# Nanobody design against a ComEA family DNA-binding protein

The target is a ComEA family DNA-binding protein from Aliamphritea.

Target sequence: MYIWKYLQTVLISFFLIASAFTSAGNHQLDINTASAVQFAEHLNGVGAKKATAIVAYREQLGGFTDLEQLKDVKGIGEGIFAKNRDRIMLSLPAAPASGPEMKPEAESEPAS

Starting nanobody, numbered sequentially along the chain: EVQLVESGGGLVQAGGSLRLSCVASGIISSLNNMAWYRQPPGNERDWVATIFGDKIRYADSVKGRFTVSRDNAKNTLYLQMNSLEPEDTATYYCWDNKNKIWGQGTLVTVSS

Modelled complex:
Amino acid sequence: MYIWKYLQTVLISFFLIASAFTSAGNHQLDINTASAVQFAEHLNGVGAKKATAIVAYREQLGGFTDLEQLKDVKGIGEGIFAKNRDRIMLSLPAAPASGPEMKPEAESEPAS
Amino acid sequence: EVQLVESGGGLVQAGGSLRLSCVASGIISSLNNMAWYRQPPGNERDWVATIFGDKIRYADSVKGRFTVSRDNAKNTLYLQMNSLEPEDTATYYCWDNKNKIWGQGTLVTVSS
């Protein structure tokens, strides 16, 4: 009798928590993957022209290495950067095949 | 084809200095778009410094204490770390943004 109510309550709570995460919306924009439209829609003080310039600069760099590089874009200085600091993130450049893992030393030596 | 090997890590007292090296094998031009990151024990990887062309940027936590330099003749990127604090304890990685590769990392431990 008591176990039922407990199990039911736990399942409902877990489901509601999961729904809250999915419905919260994405307030942090990954500057290495975002489109110009996403930059313009999500960043304060960044319209279509500045958003296009961000994407162009990202291409010139071959990807951002740090968030501060946004300040190299014309029209994006300390003020606009600070306004948006909590709205942006940078995925580490771990998307390449190697990633930031320790290389297995044993693989290179004892194999032969 | 390009490999990065960090060295120069070790145990040092607070207030001390270390110089980290990142030797790049292969392409000399890879030193124009590089970064240093660090990962403190049990924490996320943090950006330390970026070099892109003639432009060098530092994280606020290391400005004035850390200096990036390069020696193109030796294909080596340096991170000079002065006035070390226990909070600087981390594994330090270099990143080649052109070739999208990480070094293996070198551990720096700063004792109080």

All structures and binding effects described here come from computation rather than measurement.

## Trial 1: I28T and S29L

Combining I28T and S29L in the binder's CDR1 gives a poorer predicted binder than the start, and both are discarded. Neither position contacts the target steadily, before or after, so the effect is probably indirect. The binder's N33 exchanges a hydrogen bond to the backbone of target L61 for packing there and bonds to Q69 and the G63 backbone. Binder Y37 loses its packing against target L92, and binder K55 its salt bridge to target D72.

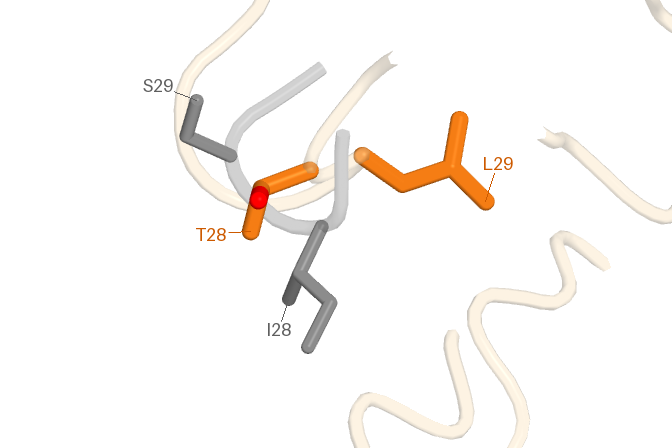
I28T and S29L, with old side chains gray and new ones orange; target residues, blue in other close-ups, are too distant to appear. In every panel, a dashed line is a polar contact in that particular model; the description keeps to bonds found in a majority of the models.

## Trial 2: N33K and T50Q

With N33K in CDR1 and T50Q in CDR2, the design ranks far lower, so the start is retained. The binder's N33 hydrogen-bonds to the backbone of target L61, and its T50 to target T65 and D66. Longer side chains may overshoot these partners, but the variant has no reliable pose to confirm this.

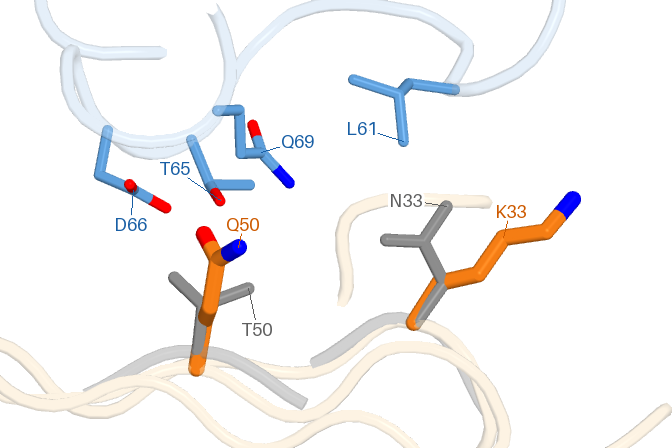
T50Q and N33K overlaid on the earlier pose, with target L61, T65, D66 and Q69.

## Trial 3: R57Y and N97Q

R57Y in CDR2 with N97Q in CDR3 is computed to be strongly unfavorable and is dropped. The binder's R57 forms a salt bridge with target D72, which tyrosine cannot replace. Its N97 bonds to the target backbone at L61 and G63, where glutamine may be too long. The variant's placement is uncertain, and either change could be responsible.

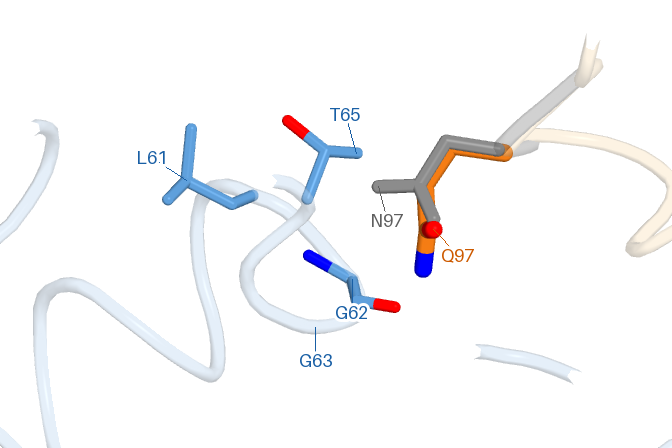
N97Q overlaid on the earlier pose, with target L61, G62, G63 and T65.

## Trial 4: I28T and N97S

The pair I28T and N97S ranks higher and becomes the best design so far. Binder S97 gives up asparagine's contacts with target L61 and T65 and bonds to the backbone of G62 and G63, suggesting that a short hydroxyl side chain suits this glycine loop. Binder T28 makes no steady contact. As in trial 1, binder N33 gains contacts with target L61, G63 and Q69 while binder K55 loses its salt bridge. N97S is the more direct explanation, but is not isolated.

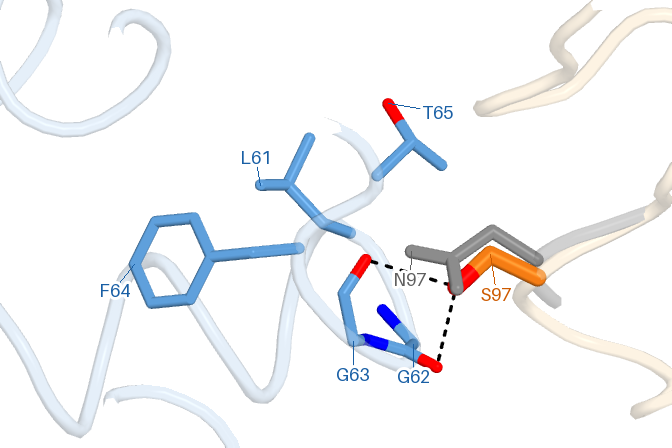
N97S beside target residues L61 to T65.

## Trial 5: A35S and R57N

Adding A35S in CDR1 and R57N yields a much poorer predicted binder, and neither is kept. The binder's A35 packs against target T65, and serine makes that spot more polar. Asparagine lacks the reach and charge with which binder R57 meets target E68 and D72. No dependable pose emerges.

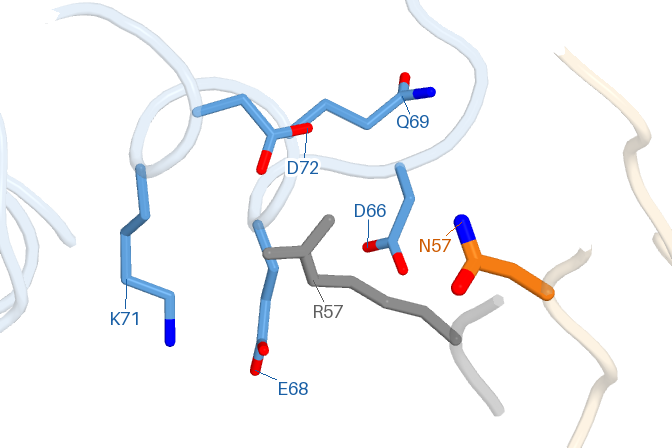
R57N with target D66, E68, Q69, K71 and D72.

## Trial 6: T50L and F52R

The CDR2 changes T50L and F52R rank far below the best design so far and are rejected. Leucine removes the hydroxyl available for bonding to target T65 and D66. Arginine puts a charge where the binder's F52 ring rests against target Y57, Q60 and L61. Either could explain why the variant cannot be placed with confidence.

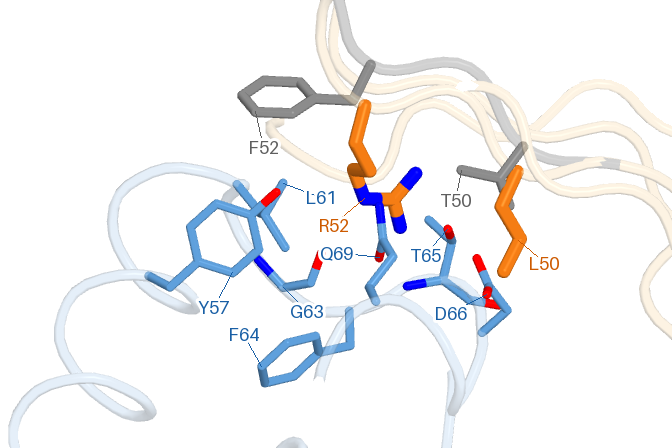
F52R and T50L overlaid on the earlier pose, with target Y57, L61, T65 and D66 among the residues drawn.

## Trial 7: L31N

L31N alone, in CDR1, is computed to be favorable and is carried forward. Neither side chain touches the target steadily, although the binder's framework residue Y93 now packs against target P96. A polar residue may suit this loop better, but the contacts do not establish why.

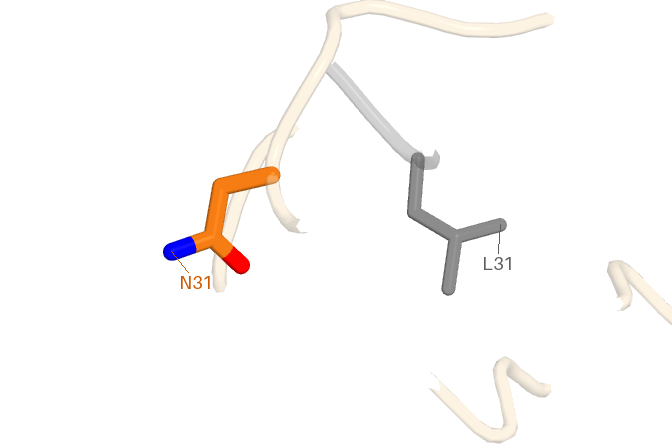
L31N, with no target residue near enough to draw.

## Trial 8: T50I and R57K

Together, T50I and R57K make a far poorer predicted binder and are set aside. Isoleucine keeps threonine's branching but cannot reproduce its side-chain hydrogen bonding to target T65 and D66. Lysine keeps the charge but lacks arginine's broad guanidinium group, which at this stage bridges to target E68 and D72. The pose is unreliable, and the two effects cannot be separated.

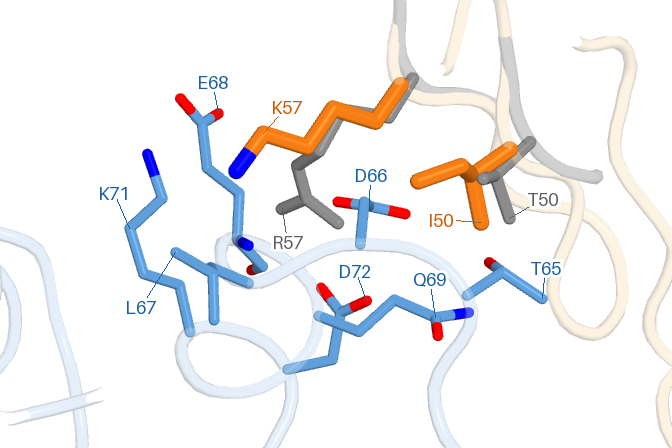
R57K and T50I overlaid on the earlier pose, with target T65 to Q69, K71 and D72.

## Trial 9: A35L and K55R

A35L with the CDR2 change K55R ranks much lower, leaving the best design so far unchanged. The binder's K55 only grazes target Y57 and D72, and arginine preserves its charge. Crowding by leucine where binder A35 meets target T65 seems the likelier cause, though no trustworthy pose shows it.

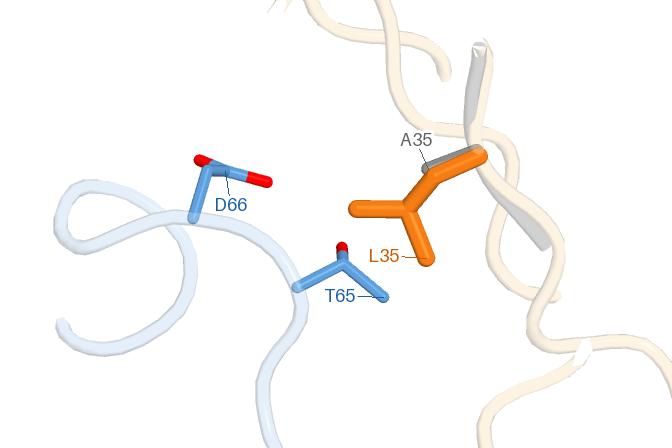
A35L overlaid on the earlier pose, with target T65 and D66.

## Trial 10: S97T

The single change S97T ranks lower and is not adopted. Binder T97 packs against target G63 but loses serine's hydrogen bonds to the G62 and G63 backbone. The added methyl group may turn the hydroxyl away from the loop. New contacts elsewhere, from binder R45 to target P93 and A94 and from binder T50 to target T65, do not compensate.

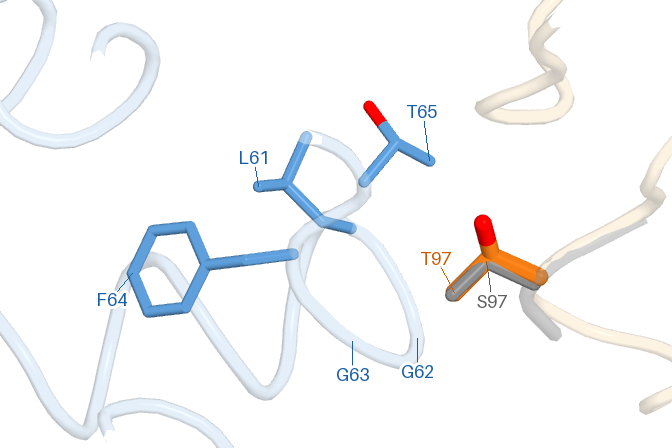
S97T beside target residues L61 to T65.

## Trial 11: N33D and K55Y

N33D paired with K55Y is computed to be highly unfavorable, and both are dropped. The binder's N33 bonds to target Q69 and the G63 backbone, whereas charged aspartate cannot donate hydrogen bonds. Tyrosine also removes a positive charge near target D72. The variant has no credible pose to test either explanation.

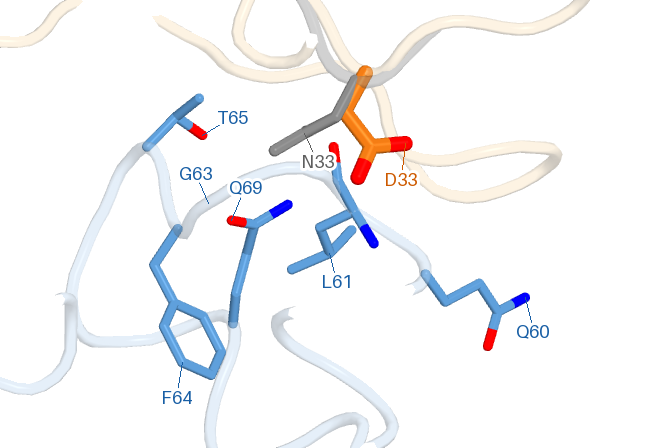
N33D overlaid on the earlier pose, with target L61, G63 and Q69 among the residues drawn.

## Trial 12: D54T and S97Y

The variant with D54T in CDR2 and S97Y is a much poorer predicted binder and goes no further. Binder D54 has no steady target contact to lose. Tyrosine is probably too bulky for serine's place against target G62 and G63, although the pose is unresolved and D54T may contribute.

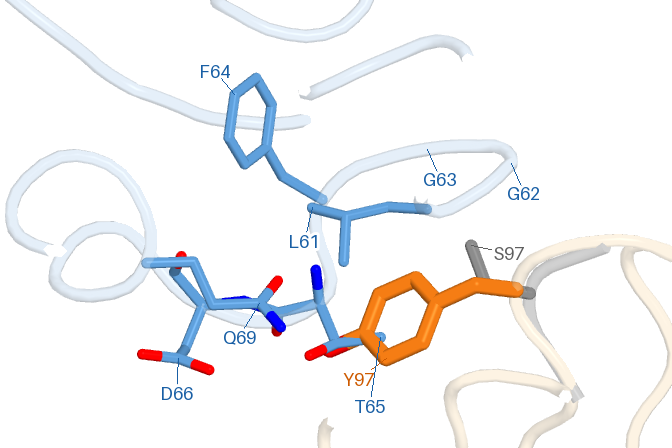
S97Y overlaid on the earlier pose, with target L61 to D66 and Q69.

## Trial 13: F52Y and S97D

F52Y and S97D together rank far lower and are discarded. Tyrosine adds a hydroxyl to the ring that packs against target Y57, Q60 and L61. Aspartate brings negative charge to the target's glycine loop, where backbone carbonyls could repel it. The placement is uncertain, and F52Y cannot be judged separately.

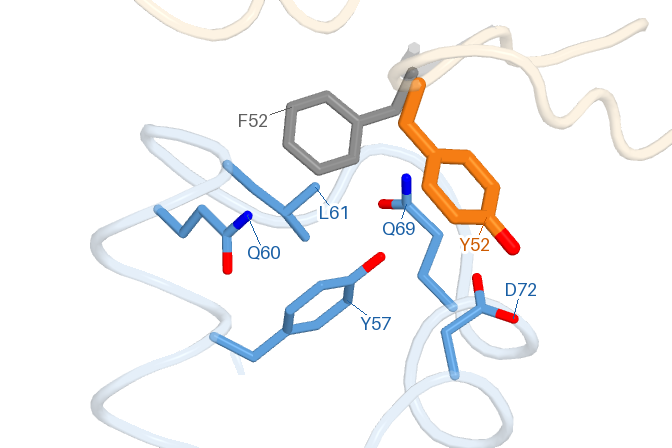
F52Y overlaid on the earlier pose, with target Y57, Q60, L61, Q69 and D72.

## Trial 14: S97H

S97H is computed to be strongly unfavorable and is rejected. This change alone is enough to leave the complex without a reliable pose. Histidine can form hydrogen bonds, so the likely problem is fitting its ring where serine meets the backbone of target G62 and G63.

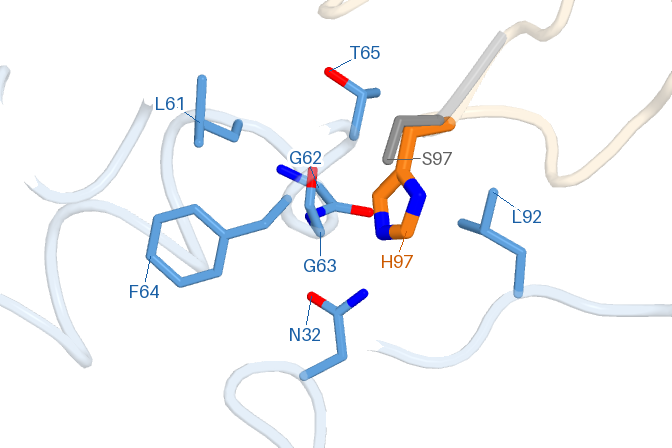
S97H overlaid on the earlier pose, with target N32, L61 to T65 and L92.

## Trial 15: S29L and G53K

S29L with G53K in CDR2 gives a better predicted binder, and both join the best design so far. Binder L29 has no steady target contact, and K53 only brushes target Q60, while binder R57 loses its salt bridge to target E68. These contacts do not explain the gain. S29L also appears in the lower-ranking pair of trial 1, but neither change is tested alone.

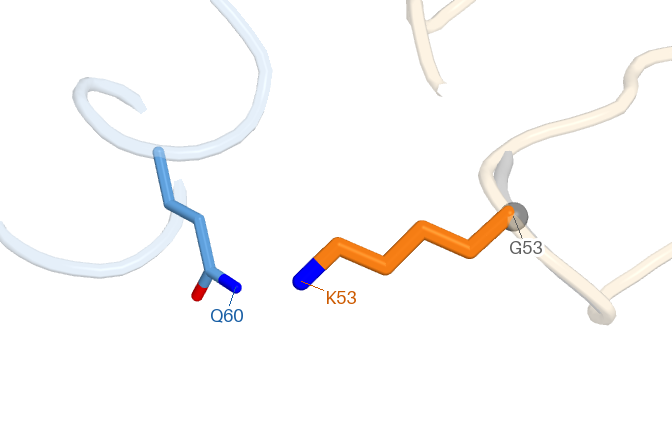
G53K with target Q60.

## Trial 16: F52R and S97D

Combining F52R and S97D ranks far lower, and neither is retained. The variant replaces the aromatic ring against target Y57, Q60 and L61 and the serine bonded to the target's G63 backbone. Charge may suit neither site, but no dependable pose is available to check this.

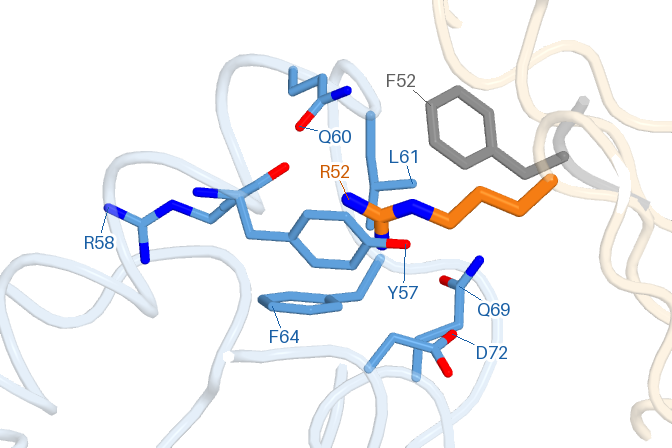
F52R overlaid on the earlier pose, with target Y57, Q60 and L61 among the residues drawn.

## Final design

The best design overall comes from trial 15 and carries I28T, S29L, L31N, G53K and N97S. It ranks far higher than the start, with a confidently predicted interface.

Final sequence: EVQLVESGGGLVQAGGSLRLSCVASGITLSNNNMAWYRQPPGNERDWVATIFKDKIRYADSVKGRFTVSRDNAKNTLYLQMNSLEPEDTATYYCWDSKNKIWGQGTLVTVSS

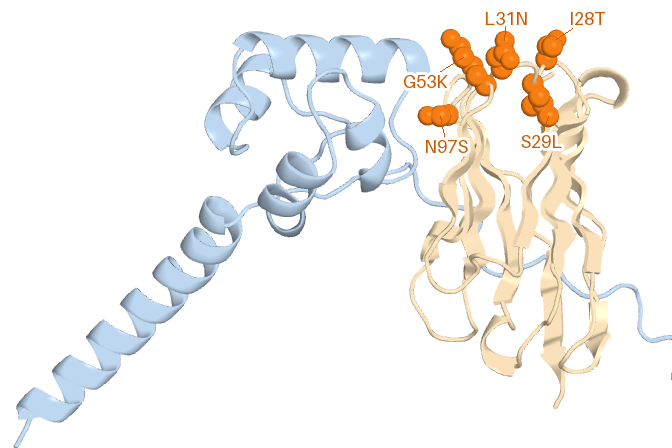
The final complex, with the target pale blue, the binder pale orange and side chains that differ from the start as orange spheres.

## What the predictions favor

Along the target's G62 to D66 loop, the predictions favor compact side chains and hydrogen bonding. Binder S97 and N33 bond to the G63 backbone, K100 to the G62 backbone, Y37 to the T65 backbone, and T50 to T65 and D66. The binder's small A35 packs against T65.

On the neighboring helices, they favor keeping the binder's aromatic F52 against target Y57, Q60 and L61, and its positively charged R57 against E68 and D72. The binder's aromatic Y37, Y93, W95 and W102 cover the target's nonpolar L92 to P96 stretch, and W47 packs against D66, although none of these is varied.

The clearest thing to avoid is branching or a ring at binder position 97, since threonine and histidine each rank below serine as single changes. Every variant altering N33, A35, T50, F52, K55 or R57 ranks far lower, but always with another change present, so the individual requirements remain inferences. The predictions also favor asparagine over leucine at binder position 31, showing that a residue with no steady target contact can still matter.